# Design review: a minibinder for a Halomonadaceae protein-tyrosine-phosphatase

The target is a protein-tyrosine-phosphatase from Halomonadaceae.

Target sequence: MTKRILVVCTGNICRSPVAAAMLQQGLADIEVTSAGLAAGQGGADQRIAALAQADGYDLSQHQARQLDRNLLINADLVLVMSAKQRQVIAQKWPEMLGKTLMFGMWRKDKPIDDRDIPDPYQRSDEVCRLVYDTIKTASFAWREKLKNTGNKSVW

Starting binder sequence: DIISIQKLLAQPDFKVEIEDSLNELIEYYKKKGDKKTLKKKLKKALKDPSLSPKVRKKIKKILKKL

Predicted structure:
């Protein structure tokens, strides 16, 4: 039975496409896709796509798409980039509340009210790389949580 | 094998975030004084099969007071 994860940001251009690609790697039995609350046009952001390519993630086929109720219903888990996006989903689709979580919830370097993944749109290249690295760290934490919890500690 | 997502959502860390999301929804409409919309949203939230029994009970309790 195929499980589905939906990663959401605003435009489906900068954050959620690369976050989905990173989660998809190593998760053979899970389909990971992405969408935007207010989708932009075209493919992944060029700076993010270049950083991703250097790490072996190919975003060249990505096309921004609008989030709708059908995408949410078909997802087993919904991951958003910010607490505000979580709140928007809870307000519009309260029946999705129980499966909608923060992509950045594992950021132990930040307090609970500062675990948003910032929007790199129109920000400096330095900010864009920081956001990219933040997504990468959060994606590895999610991969760990999504792997079989029956795995015993390595000893 | 990958853990069942339903079992994952039942773990304590995830329950806390789900409860935080519910509290934010409640506070949003309480601050607006919009009990009718809050009631409608909570009834719709009860249709979510992913909710834990604890969260479901909390929603029902709040609905009785509205």

Every structure and binding effect described here is computed, and none has been measured.

1. Consider the binder mutant I2->N/D13->E, which is predicted to bind better than the starting design. In the binder's second helix, D13 packs against the target's W106; E13 keeps that contact and adds a salt bridge to the target's K145, plausibly because glutamate reaches farther. Near the binder's N-terminus, N2 gives up isoleucine's packing on target residues D29 and I30 and only grazes K3. The salt bridge is the likelier source of the gain, though neither replacement is tested alone. This mutant becomes the incumbent.

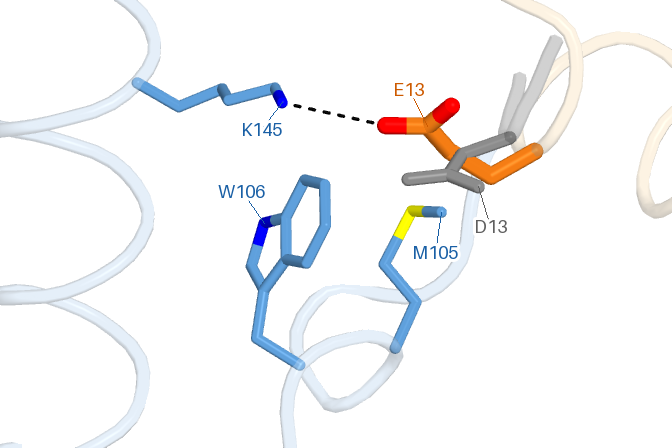
D13->E beside the target's M105, W106 and K145, with the old side chain gray, the new one orange and target residues blue. Here and below, any dashes link polar atoms that lie close in one sampled model; the discussion ignores those that don't recur across predictions.

2. The predicted effect of S4->H/Q11->S on affinity is strongly detrimental. In the binder's N-terminal loop, S4 only brushes the target's T149, whereas H4 packs on T149 and G150. Q11, in the loop after the first helix, hydrogen-bonds to the target's K145, but the shorter serine finds no lasting partner. The binder's F14 also loses its packing on K145. The added histidine contact evidently does not make up for what the pair costs, and both replacements are dropped.

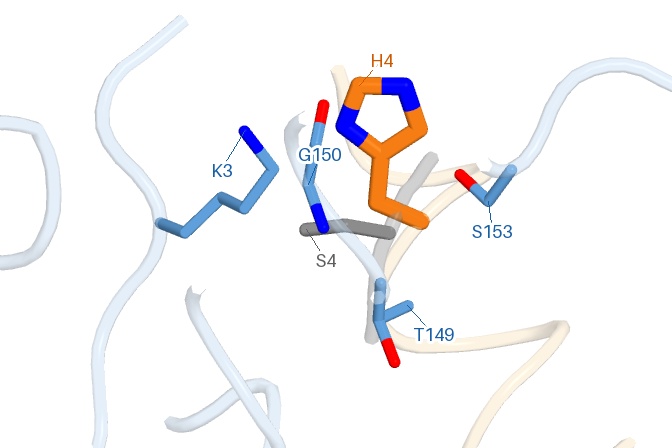
S4->H with the target's K3, T149, G150 and S153.

3. With E17->L/L22->I, both in the second helix, modelled binding deteriorates sharply relative to the incumbent. E17 forms a salt bridge with the target's R86, hydrogen-bonds to the backbone of M102 and packs on L101. Leucine can make neither polar interaction and sits only loosely there. I22 likewise retains little of leucine's contact with the target's L97, and the binder's E13 and F14 lose contact with target residues W106 and W142, respectively. Removing the acid that faces R86 is a plausible cause, and the incumbent stays.

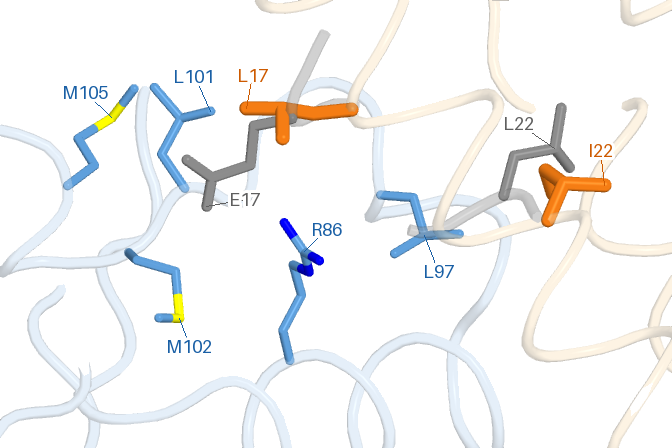
E17->L/L22->I among the target's R86, L97, L101, M102 and M105.

4. Where L9->F/L22->I is made, predicted affinity falls steeply. In the first helix, F9 keeps leucine's packing on the target's K99 and L101 and adds L77, while I22 still packs on the target's L97. Elsewhere, the binder's Q11 and F14 both let go of the target's K145. The local contacts do not explain so large a loss; the bulky ring or the beta-branched isoleucine may alter how the helices sit. Neither is kept.

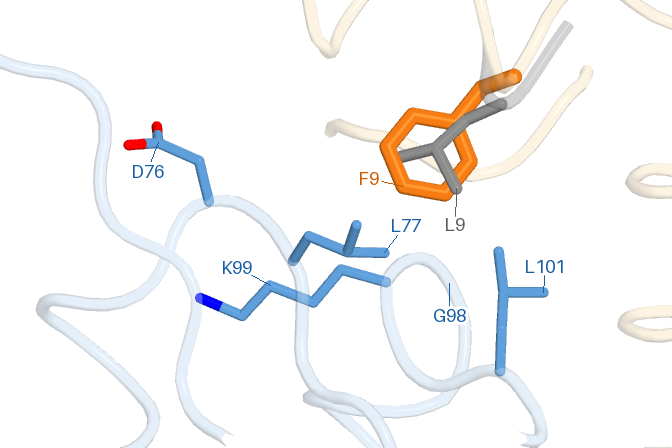
L9->F with the target's D76, L77, G98, K99 and L101.

5. As modelled, L22->Y/D48->K is a large loss for binding. Y22 still packs on the target's L97 and adds a hydrogen bond to the backbone of P94. In the loop after the binder's third helix, D48 hydrogen-bonds to the target backbone at L97 and G98. K48 loses those bonds and brings a positive charge near the target's R69, which suggests that the charge reversal is costly. The binder's Q11, E13 and E17 also shed contacts, and the mutant is set aside.

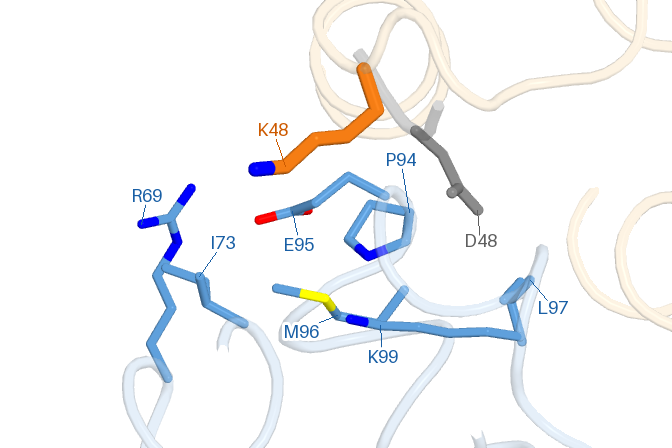
D48->K near the target's R69, P94, E95, L97 and K99.

6. For D1->S/K44->R, binding to the target rises, per the model. In the third helix, K44 packs on the target's P94. R44 keeps this and adds a salt bridge to E95 and a hydrogen bond to the backbone of K92, although it also approaches the target's positive R69. Arginine's broad guanidinium group is well suited to serving several acceptors and may account for the gain. Binder position 1 only grazes the target's D29 before and after, while S4 gains a backbone hydrogen bond to the target's T149. Both replacements enter the incumbent.

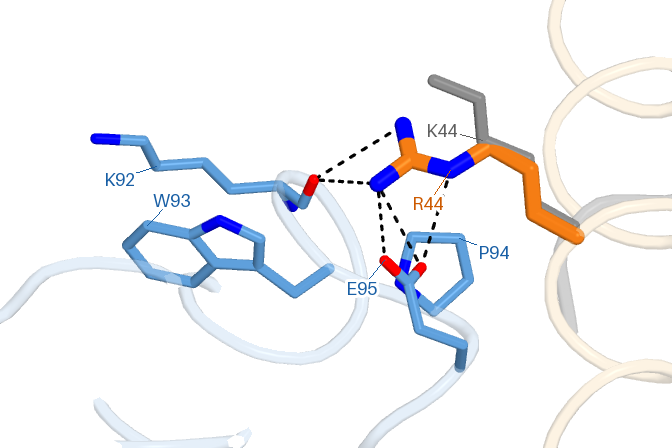
K44->R beside the target's K92, W93, P94 and E95.

7. Consider E17->D/S21->A, which is expected to worsen binding greatly. D17 preserves the salt bridge to the target's R86 and the hydrogen bond to the M102 backbone, but loses glutamate's packing on R86, M102 and M105. One helical turn along, S21 packs on the target's R86 and L97, whereas A21 touches only R86. The binder's S4 also loses its bond to the target's T149. Keeping the charge is apparently not enough when both side chains are shortened, and the incumbent stands.

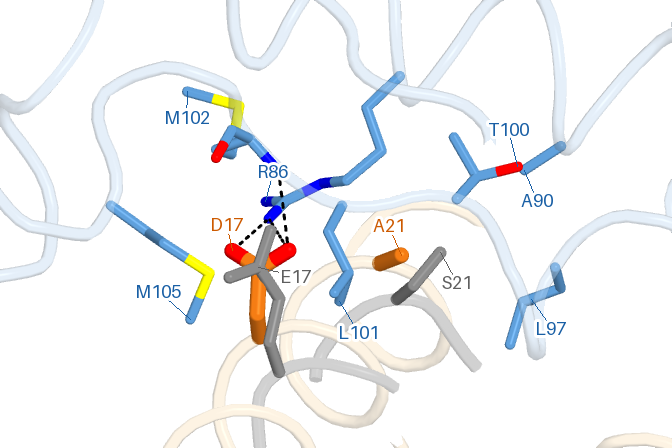
E17->D/S21->A with the target's R86, A90, L97, L101, M102 and M105.

8. The computed effect of S4->E/E17->D on affinity is detrimental. E4 packs on the target's K3 and G150 in place of serine's backbone hydrogen bond to T149. D17 again holds the salt bridge to the target's R86 but does not pack on M105. The binder's I3 leaves the target's I30 and L146, and S21 leaves L97. Both mutants containing D17 fall behind, consistent with a preference for the longer glutamate, although each carries another replacement. This pair is discarded.

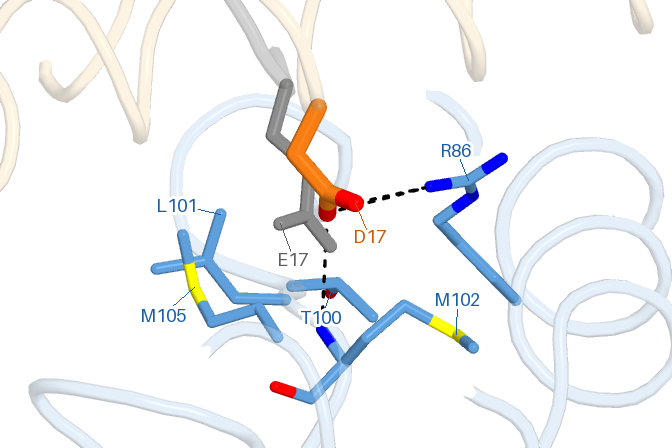
E17->D with the target's R86, T100, L101, M102 and M105.

9. With Q11->T/F14->Y, predicted binding is about the same as the incumbent's. T11 trades glutamine's hydrogen bond to the target's K145 for packing on W106. In the second helix, F14 lies against target residues L101, M105, W106, W142 and K145; Y14 keeps only L101 and hydrogen-bonds to the backbone of G98. The binder's L8 picks up the target's L101 and W106, perhaps compensating. Neither the Q11 bond nor the full spread of F14 contacts seems indispensable, but the incumbent is retained.

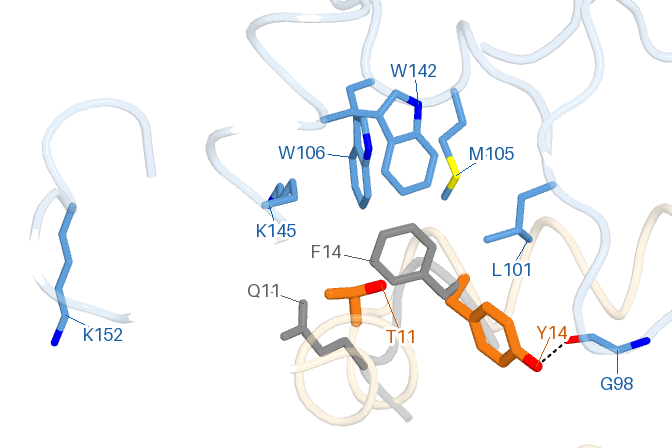
Q11->T/F14->Y among the target's G98, L101, M105, W106, W142 and K145.

10. Where E17->G/L25->Q is made, expected affinity drops a long way. In the incumbent, E17 engages the target's R86 and the stretch around M102, while L25, farther along the same helix, packs on A90 and Q91. The mutant cannot be placed reliably on the target, so its contacts are unknown. Glycine removes the acid and tends to destabilize helices, and glutamine makes a hydrophobic position polar; either could contribute. Neither is carried forward.

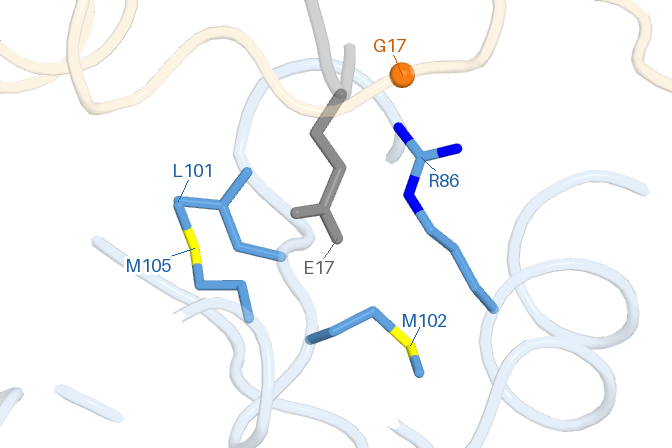
E17->G with the target's R86, L101, M102 and M105.

11. On the prediction, F14->I/D20->R is a gain for binding. I14 keeps the packing on the target's L101, M105 and W106 while giving up W142 and K145. In the same helix, D20 scarcely meets the target's R86, whereas R20 reaches I112 and packs there, despite placing like charge near R86. The binder's S1 gains contact with the target's G150, and E17 keeps its salt bridge but loses some packing and its bond to the M102 backbone. These mixed changes do not clearly explain the improvement or assign it to one replacement. The mutant becomes the incumbent.

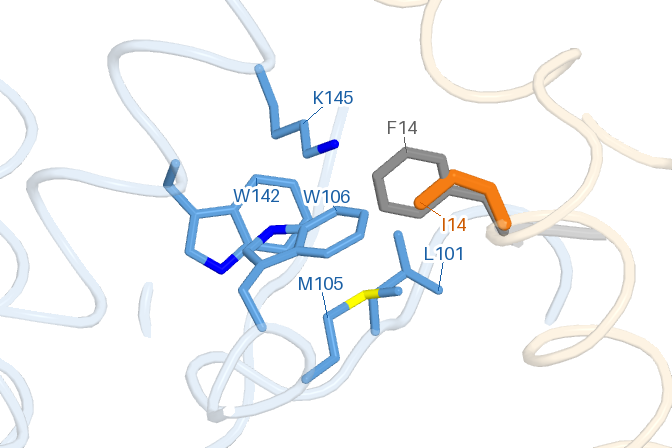
F14->I with the target's L101, M105, W106, W142 and K145.

12. For I5->S/Y29->M, binding drops heavily, per the model. In the first helix, I5 packs on the target's D76 and L77; S5 instead meets W155 at the target's C-terminus. The binder's S4 and L8 also make contacts with that tail, while I3 leaves the target's I30 and L146. At the far end of the second helix, Y29 only brushes the target's Q91 and M29 has no steady contact. The pattern suggests that I5 helps seat the binder's N-terminal segment, and the incumbent stays.

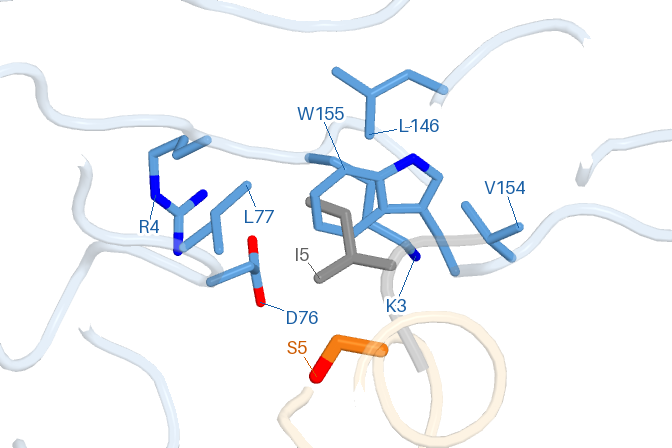
I5->S with the target's K3, D76, L77, L146, V154 and W155.

13. Consider L8->N/Y28->N, which is predicted to weaken binding. L8, in the first helix, packs on the target's L77, W142 and K145, whereas N8 only grazes V154. In the second helix, N28 keeps little of tyrosine's packing on the target's Q91. The binder's I3 again loses the target's I30 and L146. A small polar amide is probably a poor substitute for leucine on this largely hydrophobic patch, though the lost ring may matter too. The pair is dropped.

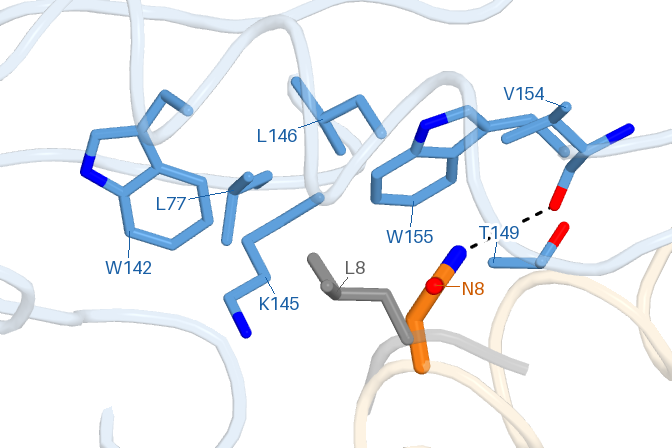
L8->N with the target's L77, W142, K145, L146 and V154.

14. The modelled effect of L25->A/R44->S on affinity is severely detrimental. L25 packs on the target's A90 and Q91, while A25 makes only glancing contact with A90 and L97. S44 keeps none of arginine's interactions with target residues K92, P94 and E95, and the binder's D48 loses its hydrogen bond to the target's G98 backbone. Both side chains seem too short to hold this part of the surface, and relieving the like-charge approach to the target's R69 does not rescue the mutant. The incumbent stands.

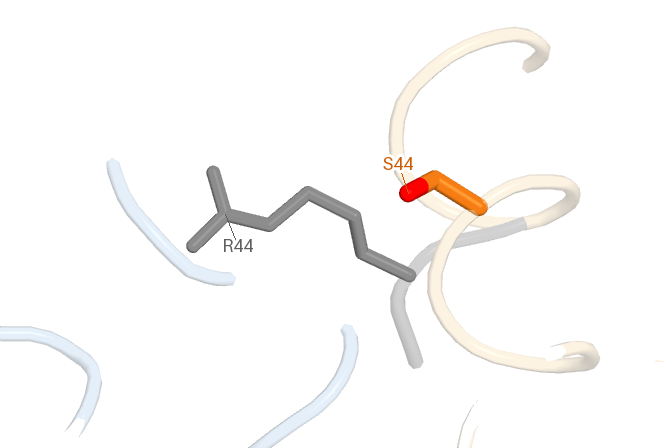
R44->S, with the old binder laid onto the new pose and no target residue near enough to draw.

15. With I3->D/Y29->S, computed binding deteriorates relative to the incumbent. In the N-terminal loop, I3 packs on the target's hydrophobic L27, I30 and L146. D3 leaves that patch and merely skims the target's K3, as might be expected of a charge that is costly to bury. The binder's I5 gains contact with the target's I5 and I30. Binder position 29 hardly touches the target's Q91 in either form, making I3->D the more likely cause. Neither replacement is kept.

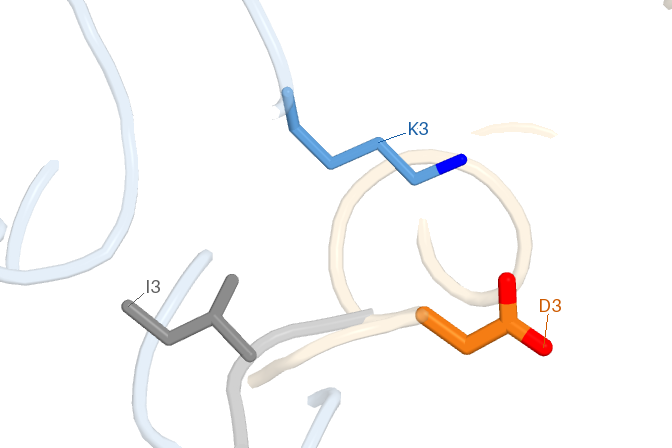
I3->D near the target's K3, with the old binder laid onto the new pose.

16. Where I3->W/L8->G is made, predicted affinity slips. Although hydrophobic, W3 makes no steady contact with the target, so the patch that isoleucine occupies may select for shape as well. G8 gives up leucine's packing on the target's L77, W142 and K145 and only brushes T149; it may also loosen the first helix. The binder's S4 loses its backbone bond to the target's T149. The incumbent is unchanged.

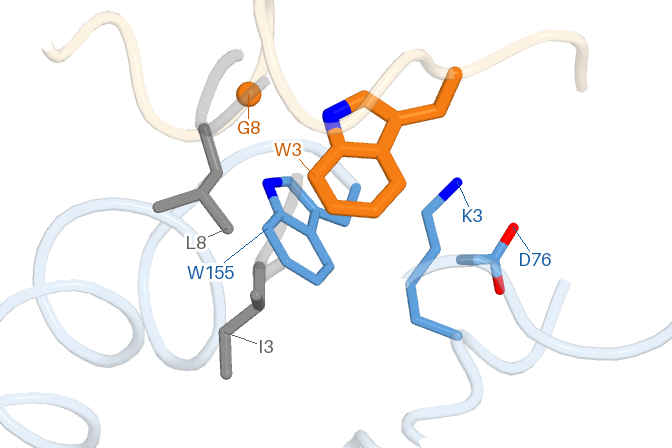
I3->W/L8->G with the target's K3, D76 and W155, the old binder laid onto the new pose.

17. As computed, L9->Q/L22->S is a major loss for binding. Q9 exchanges leucine's packing on the target's K99 for a hydrogen bond to the backbone of D76, and S22 still contacts the target's L97. The binder's L25 and Y29 gain contacts, but K41 and R44 lose their bonds to the target backbone at Q91 and K92. Such distant changes suggest that these leucines help position the helices, which would also fit the earlier replacements at both sites. The mutant is set aside.

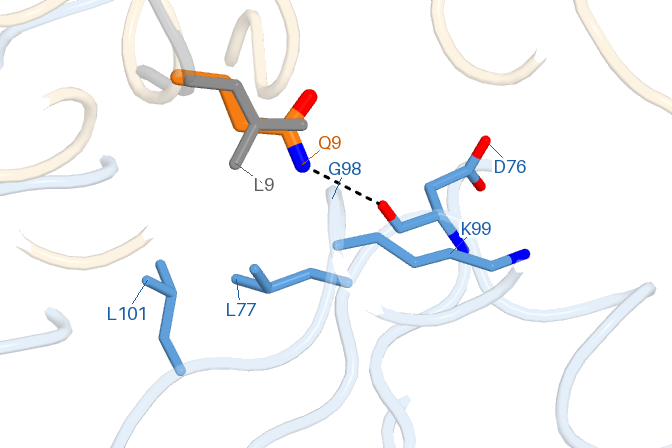
L9->Q with the target's D76, L77, G98, K99 and L101.

18. For I5->Y/S21->D, binding falls markedly, per the model. Y5 keeps the packing on the target's D76 and L77 and adds K3. D21 stays against the target's R86 and L97 and adds a salt bridge to R86. These contacts look favorable and do not account for the result. Possibly the ring fits poorly, or another acid between the binder's E17 and E24 is unwelcome. The binder's S1, S4 and I18 lose contacts with target residues G150, T149 and L101, respectively, and the incumbent stays.

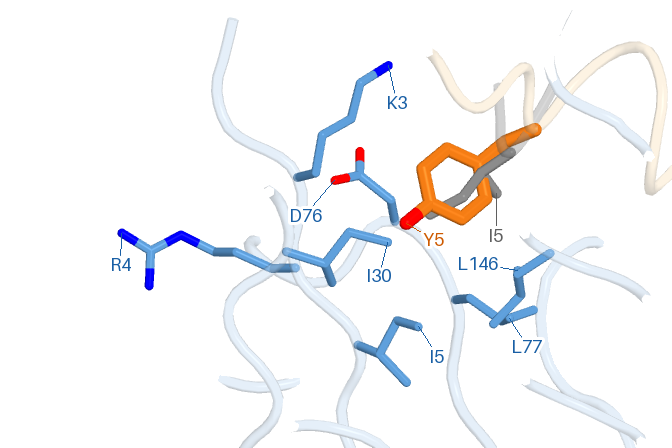
I5->Y with the target's K3, I5, I30, D76, L77 and L146.

19. Consider L22->R/S50->N, which is expected to worsen binding. R22 still packs on the target's L97, and N50, in the loop after the third helix, still packs on G98. The visible changes lie elsewhere: the binder's E24 swaps its salt bridge with the target's R86 for a hydrogen bond to Q87, and E13 loses the target's W106. The second helix may have shifted, again suggesting that merely touching L97 is not all that L22 does. Neither replacement is adopted.

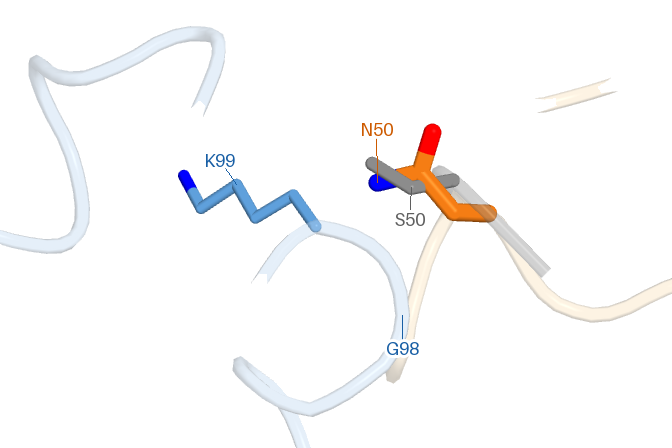
S50->N beside the target's G98 and K99.

The best design overall is the incumbent from mutant 11, which carries D1->S/I2->N/D13->E/F14->I/D20->R/K44->R. It is predicted to bind far better than the starting design, and its interface is modelled with confidence.

Final binder sequence: SNISIQKLLAQPEIKVEIERSLNELIEYYKKKGDKKTLKKKLKRALKDPSLSPKVRKKIKKILKKL

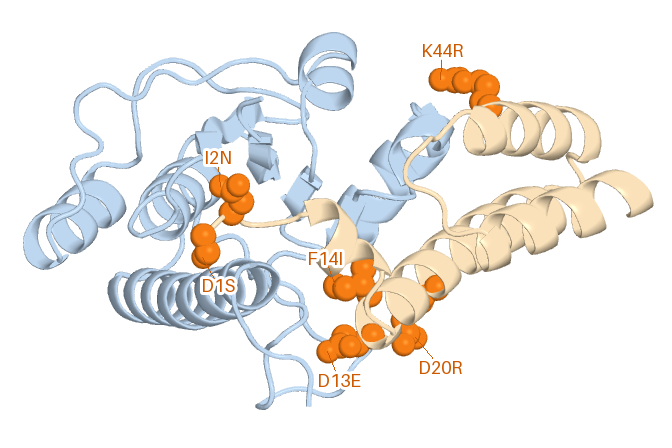
The final complex, with the target pale blue, the binder pale orange and side chains that differ from the start as orange spheres.

The predictions favor medium-sized aliphatic side chains along the binder's N-terminal segment and first helix: I3 on the target's L27, I30 and L146; I5 on D76 and L77; L8 on L77, W142 and K145; and L9 on K99. In the second helix, they favor I14 against the target's L101, M105 and W106, L22 against L97, and L25 against A90 and Q91. Binder position 14 shows some tolerance, whereas every mutant that replaces L22 falls behind.

Among polar residues, the predictions favor long side chains that reach their partners: the binder's E13 to the target's K145, E17 and E24 to R86, and R44 to E95 and the K92 backbone. They also favor keeping the binder's serines at 4 and 21, and D48 beside the target's G98 backbone. R20 is accommodated against the target's I112 despite the nearby R86.

The predictions argue against shortening or neutralizing E17, shortening R44, reversing the charge at 48, and replacing the binder's I3, I5, L8, L9, L22 or L25 with the small, polar or aromatic residues tried there. An added contact alone is a poor guide to predicted affinity. Because every mutant pairs two replacements, these preferences remain inferences, best supported where different mutants at the same position agree.